Mutations in a minibinder against sporulation protein YabP

The target was sporulation protein YabP from an Oscillospiraceae bacterium.

Target sequence: MANEANRNHLHELRLENREKLTVNSVQEVESFDENTVALLTDQGLLVIRGENLQLKSLSPEGGQVCVNGVIHSIDYEEARKAGGFLKRLFG

Starting binder sequence: SLFAENKYGIRVSRRFGMLILNRLERKGAKTFEEIRETFRELLEKMGQDDEVVFEMIMERLKELFLQQ

Co-folded model of the target and the binder:
């Protein structure tokens, strides 16, 4: 049996030095700019705030991304708030 | 009709794609090539240089552009 295949279903975050956040189980990019990255994950909407944020794809077929920059906060938000949040980013 | 060849494994949401597309069109981009060029300039100004991310977004924008 493949234990690593089972572990690939877990939603995990890895934060290194507040400069690099690796996120798996990402379904969609809901929004991003240099101050905010919003990612829909298996565990909900993940909102990363910071400065000079850049989004990198680490494993395209595996739903894994990396957010580089200066990270100030990492929050999970409810879907209803996410709708209002996304409007503010562009409007 | 299927996303069987999800080349990037991650999607850009339709809402975000439409917001980007509408913004680029309001800035005067009329052809898809103009949309691509304008969006690349926007990302460069933001310091966003990952080519896979750029192409992932452009895939959604092309889909939405052709649906108009």
């Amino acid at each position: 049996m493949a234990n690593e295949a089972n572990r690939n279903h877990l939603h995990e975050l890895r934060l290194e030095n507040r400069e690099k956040l690796t996120v798996n189980s990402v379904q969609e990019v809901e929004s991003f700019d240099e101050n905010t990255v919003a990612l829909l994950t298996d565990q909900g909407l993940l909102v990363i705030r910071g400065e000079n944020l850049q989004l990198k794809s680490l494993s395209p077929e595996g739903g894994q991304v990396c957010v580089n920059g200066v990270i100030h906060s990492i929050d999970y938000e409810e879907a209803r708030k996410a709708g209002g949040f996304l409007k503010r980013l562009f409007g | 009709s299927l996303f069987a060849e999800n080349k990037y494994g991650i999607r850009v949401s339709r809402r975000f794609g439409m917001l980007i597309l509408n913004r680029l069109e309001r800035k005067g981009a009329k052809t898809f090539e103009e949309i691509r060029e304008t969006f690349r300039e926007l990302l460069e100004k933001m310091g966003q240089d990952d080519e896979v991310v750029f192409e992932m977004i452009m895939e959604r924008l092309k889909e939405l552009f052709l649906q108009q």

All structures were predicted, and each mutation's effect was inferred from a computed assessment of the interface, not measured.

The first design, F16Q, was a far poorer predicted binder than the start. In the binder's first helix, F16 had lain against E30, S31 and F32 on a target strand, and with glutamine there the binder could no longer be placed reliably. A flexible polar amide was probably a poor substitute for a broad hydrophobic ring on that surface.

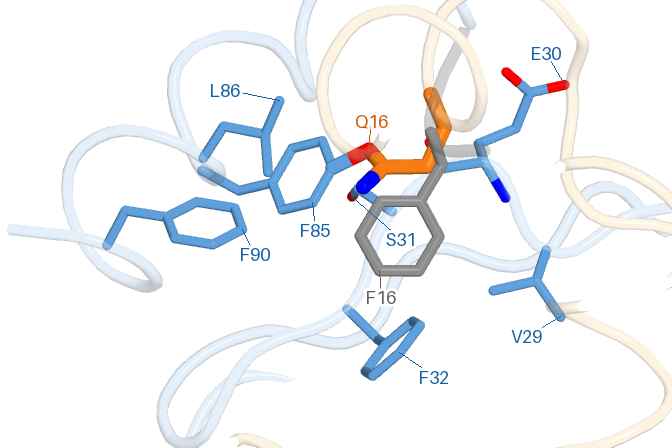
F16Q with target V29, E30, S31, F32 and F90, showing the old side chain in gray, the new one in orange and target residues in blue. These views use one predicted model apiece and draw its polar contacts as dashes; the discussion ignores those that don't recur across predictions.

K7R left predicted affinity about the same. The lysine, in a binder loop, had only grazed target P60, and the arginine kept its charge but found no lasting partner. Elsewhere, binder R60 gained a salt bridge to target E28, while binder R11 lost its backbone hydrogen bond to target Q27. The starting sequence remained the best design so far.

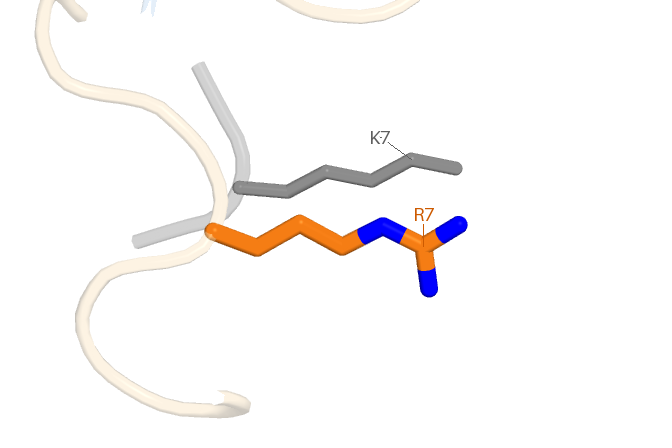
K7R, with no target residue near enough to be drawn.

With L19M, predicted affinity rose, and this became the best design so far. L19 in the binder's first helix had rested against target F90, whereas the methionine made no consistent target contact in this model. Methionine is also hydrophobic, and more flexible than leucine, but the contacts did not explain the gain.

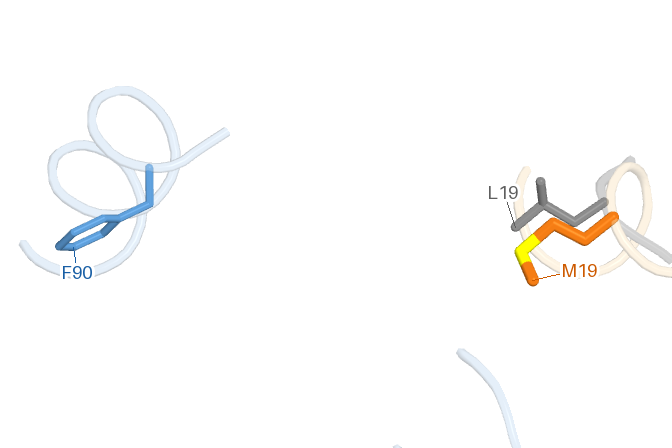
L19M beside target F90.

K27L, added to L19M, was computed to be unfavorable and was dropped. Neither lysine nor leucine at this position in the binder's first helix engaged the target steadily. The cost may have come from removing a charge or exposing a greasy side chain, though no contact accounted for it.

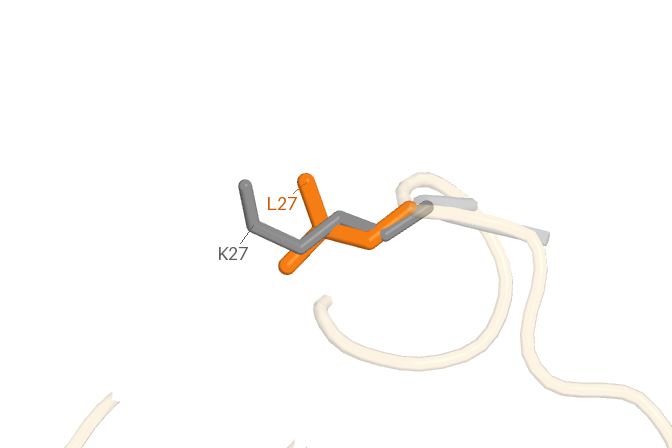
K27L, with the old binder laid onto the new pose and no target residue within drawing range.

Predicted affinity fell sharply with R15G+D50S, and the model gave no dependable arrangement of the complex. Binder R15, in the first helix, had lacked a regular target partner, while binder D50, in the loop before the third helix, had leaned on target K56. Glycine could have destabilized the helix, and serine removed a negative charge beside the lysine, but the two effects could not be separated.

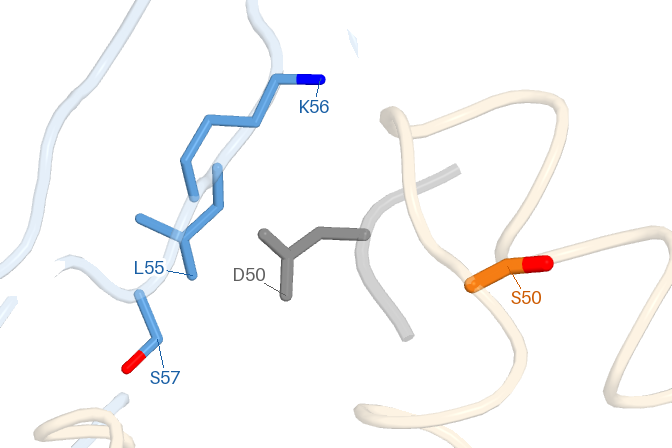
D50S near target L55, K56 and S57, with the variant laid onto the earlier design's pose.

D49G+D50N gave a much poorer predicted binder. Both binder loop aspartates had engaged target K56, D49 through a salt bridge. Afterwards G49 held on to nothing, and N50 only brushed target L55 and K56. The binder shifted, bringing its V12 and M56 against target V29, while its I10, R11 and M46 lost their contacts with target V26, Q27 and D33, respectively. Removing both charges next to the lysine plausibly loosened an anchor that had set the binder's position.

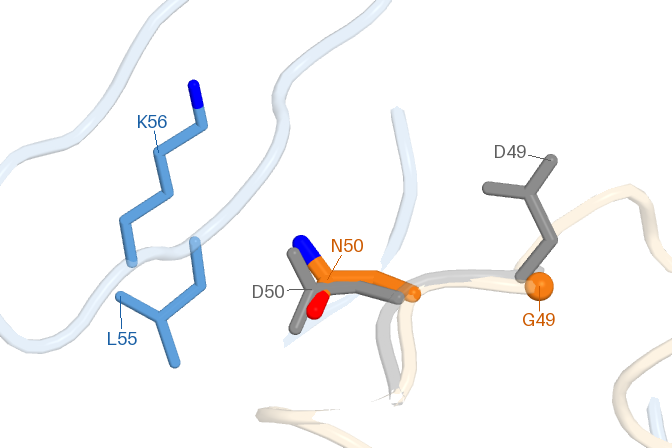
D49G+D50N with target L55 and K56, the old binder superimposed on the new pose.

F16W was computed to be strongly unfavorable. The tryptophan covered target V29, E30, S31 and F32, just as the binder's phenylalanine had in the best design so far, so no lost partner explained the drop. Taken with F16Q, the result suggested that this site was sensitive to size and shape as well as hydrophobicity, and that the larger indole fitted less well.

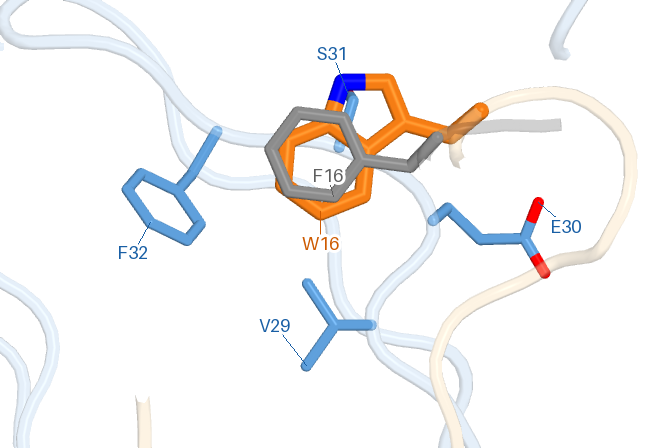
F16W against target V29, E30, S31 and F32.

Q48F lowered predicted affinity steeply. From the loop between the binder's second and third helices, Q48 had nestled against target F32 and L55 and hydrogen-bonded to the L55 backbone. The mutant had no trustworthy docked position. Phenylalanine might seem suited to such hydrophobic neighbors, but it cannot make that hydrogen bond, and its rigid ring may not have fitted where the slimmer glutamine did.

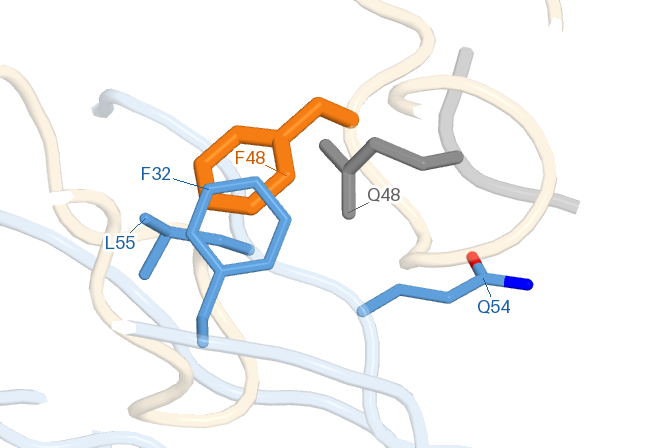
Q48F among target F32, Q54 and L55, with the variant overlaid on the earlier design's pose.

The D50Q design was a far poorer predicted binder. The binder's aspartate had sat against target K56, and with glutamine the placement of the whole binder became uncertain. This single mutation showed that position 50 mattered even with binder D49 intact. Serine, asparagine and glutamine all lack aspartate's charge, so weaker attraction to the lysine was a reasonable common explanation, although aspartate may also have helped to start the third helix.

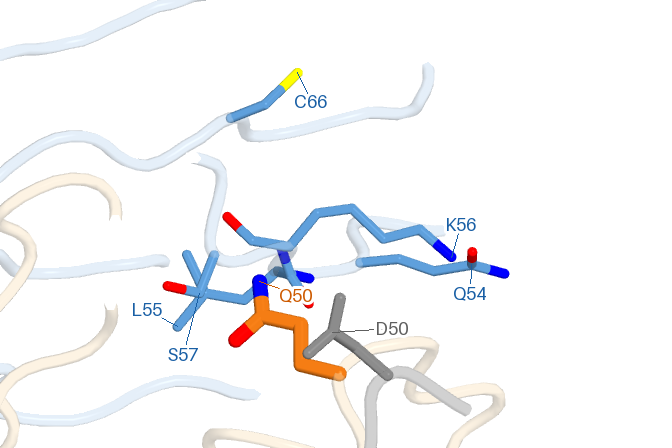
D50Q with target Q54, L55, K56 and S57, the variant placed on the earlier design's pose.

R11Y+D49L was computed to be highly unfavorable, and no convincing complex emerged. Binder R11, in the loop before the first helix, had made backbone-to-backbone hydrogen bonds with target Q27 and V29, and binder D49 had formed the salt bridge to target K56. Tyrosine could in principle keep the backbone bonds, whereas leucine could not keep the salt bridge. That made D49L a natural suspect, but neither mutation was tested alone.

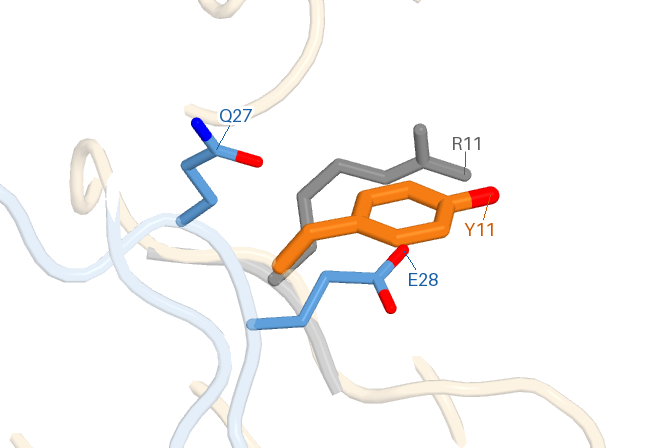
R11Y beside target Q27 and E28.

I57V+K62E produced a better predicted binder, and both mutations joined L19M in the best design so far. Both lay in the binder's third helix. V57 kept the contact that isoleucine had made with target F32, using a slightly smaller side chain, while position 62 had no persistent target contact before or after its charge was reversed. An easier fit or more suitable electrostatics could have helped, but the contacts did not single out either mutation.

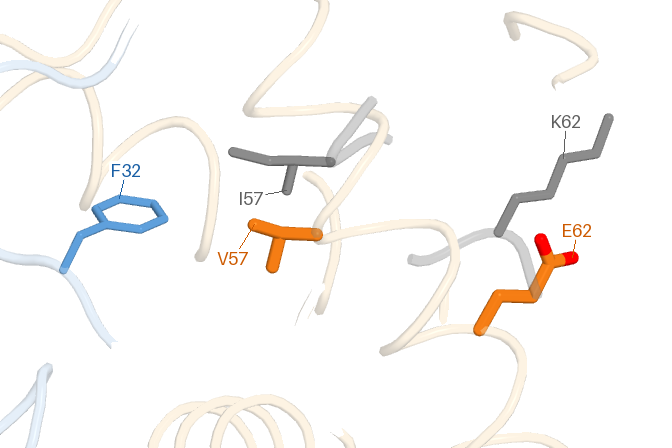
I57V+K62E, shown with target F32.

With S13I+Q48Y, predicted affinity dropped a long way. Binder S13, just before the first helix, had been hydrogen-bonded to target E30 and, through its backbone, to target V29. Binder Q48 had touched target F32, Q54 and L55 and bonded to the L55 backbone. The mutant could not be docked with any certainty. Isoleucine removed a hydroxyl, and tyrosine put a ring where phenylalanine had already fared badly, so either might have contributed.

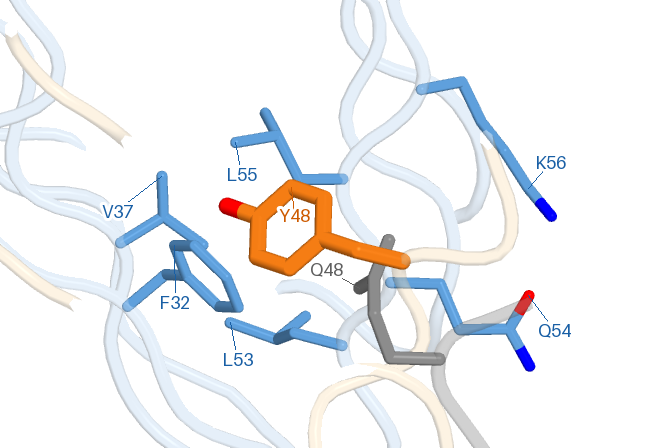
Q48Y near target F32, L53, Q54, L55 and K56, with the variant laid onto the earlier design's pose.

L43M was computed to be roughly neutral and was not kept. In the binder's second helix, methionine met target F32 as leucine had. Binder M19 came into contact with target F90, and binder Q48 gained a hydrogen bond to the backbone of target L53 while losing its packing against target L55. Position 43 apparently tolerated another hydrophobic side chain of similar size.

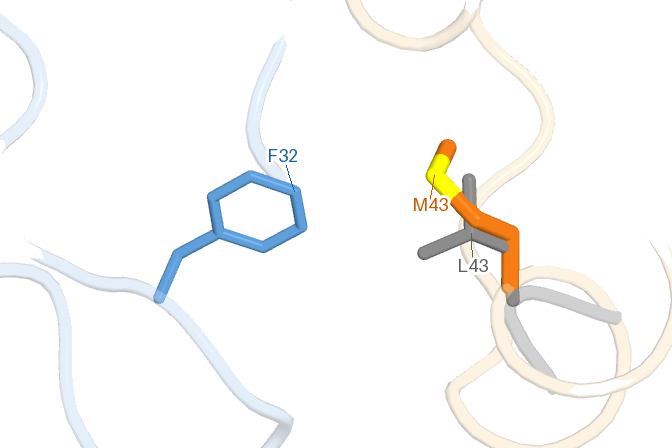
L43M next to target F32.

Predicted affinity hardly moved with N6E+V52E, which was not carried forward. Binder loop position 6 had no stable contact with the target as either residue. V52, in the binder's third helix, had rested on target S57, and the glutamate only skimmed it. That contact seemed to matter little, unless the two mutations offset each other.

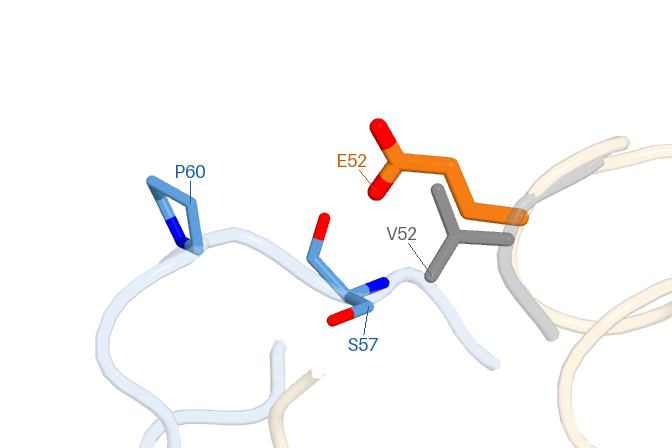
V52E with target S57 and P60.

N6S was computed to be favorable, making N6S+L19M+I57V+K62E the best design so far. Like the asparagine, the serine formed no lasting contact with the target. New contacts appeared elsewhere, between binder S13 and target E28 and between binder M19 and target F90. The smaller residue may have let the loop settle differently, but any such effect was indirect, and the F90 contact had also appeared with L43M without a gain.

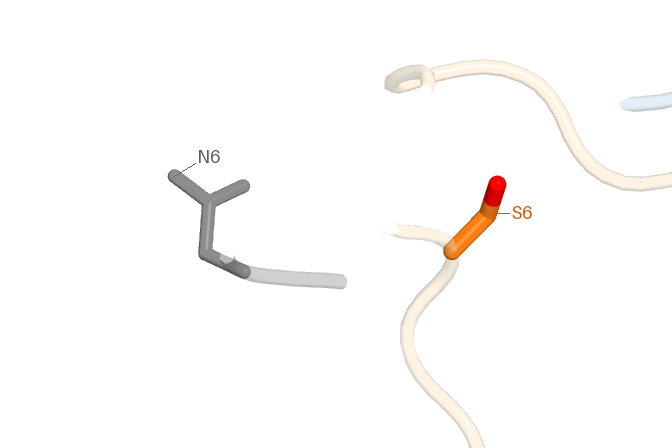
N6S, with the old binder laid onto the new pose and no target residue close enough to show.

S13T was about as good a predicted binder as the best design so far, and serine was retained. Threonine preserved the binder loop's contacts with target E28 and E30 and its backbone bond to target V29, and added a hydrogen bond to E30. Binder V12 and R60 gained contacts with target V29 and E28, respectively, while binder R11 lost its bond to target Q27. Either small hydroxyl side chain seemed to serve, and the added contacts brought no clear benefit.

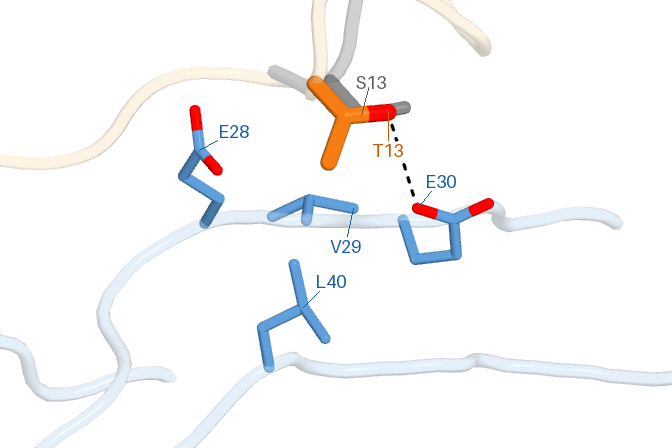
S13T alongside target E28, V29, E30 and L40.

V12N caused a large fall in predicted affinity. The binder's valine had made only glancing contact with target E28 and V29, yet the mutant had no well-defined binding position. Such light contact did not explain so large a loss. V12 lay between binder R11 and S13, both backbone-bonded to the target strand, and valine favors extended conformations, so asparagine may have disturbed that pairing or placed a polar group in a hydrophobic spot.

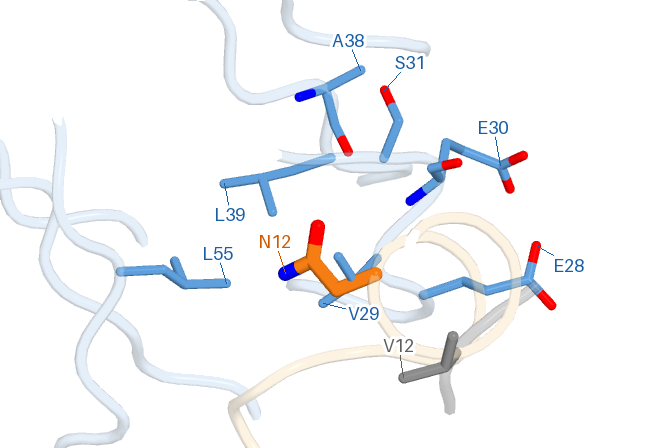
V12N near target E28, V29, E30 and S31, with the variant superimposed on the earlier design's pose.

L43T+Q48K made a much poorer predicted binder. The shorter, more polar T43 in the binder no longer reached target F32. Binder K48 only brushed target Q54, giving up the glutamine's contacts with target F32 and L55, including the backbone hydrogen bond. Binder S13 gained a hydrogen bond to target E30, but the bond from binder R11 to target Q27 and the salt bridge from binder D49 to target K56 were lost. Both mutations stripped packing from F32, and the new lysine may also have repelled target K56, so the blame could not be apportioned.

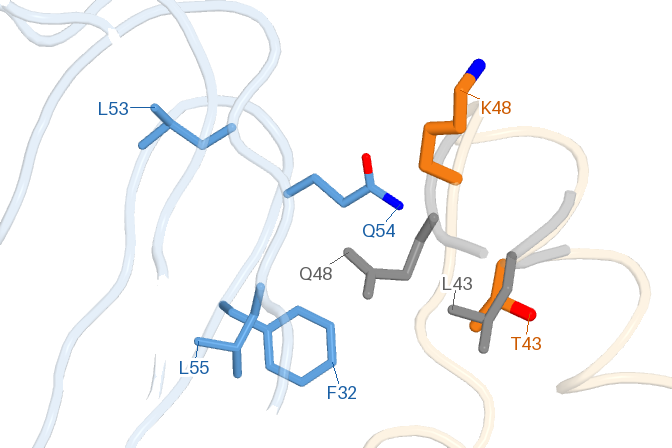
L43T+Q48K with target F32, L53, Q54 and L55.

The best design overall was N6S+L19M+I57V+K62E, a far better predicted binder than the start, with a confidently modelled interface.

Final binder sequence: SLFAESKYGIRVSRRFGMMILNRLERKGAKTFEEIRETFRELLEKMGQDDEVVFEMVMERLEELFLQQ

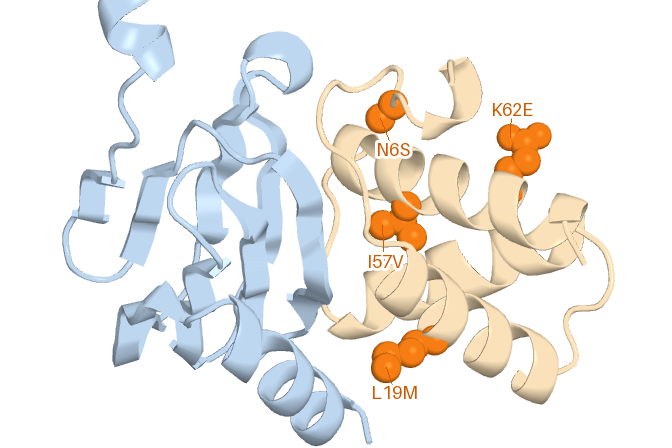
The whole final complex, with the target in pale blue, the binder in pale orange and the side chains of N6S, L19M, I57V and K62E as orange spheres.

Taken together, the predictions favored a binder that paired its backbone with target Q27 and V29 through positions 11 and 13, with valine between them and a small hydroxyl residue, serine or threonine, at 13. They also favored hydrophobic cover for target F32, supplied by phenylalanine at binder position 16, leucine or methionine at 43, and valine or isoleucine at 57, together with the untested M46 and V53. In the final model, binder R15, F16 and M19 also met the target helix bearing L86, K87 and F90. At target L55 and K56 the preference was for polar partners: glutamine at binder position 48 to hydrogen-bond with the backbone, and aspartates at 49 and 50 beside the lysine, though only D50 was tested alone.

The predictions argued against glutamine or tryptophan at binder position 16, asparagine at 12, leucine at 27, an aromatic ring at 48, and loss of negative charge near target K56. Threonine at 43 and lysine at 48 were disfavored as a pair. The gains in predicted affinity came from leaving the central interactions in place, with conservative hydrophobic swaps and changes at positions outside the contact surface.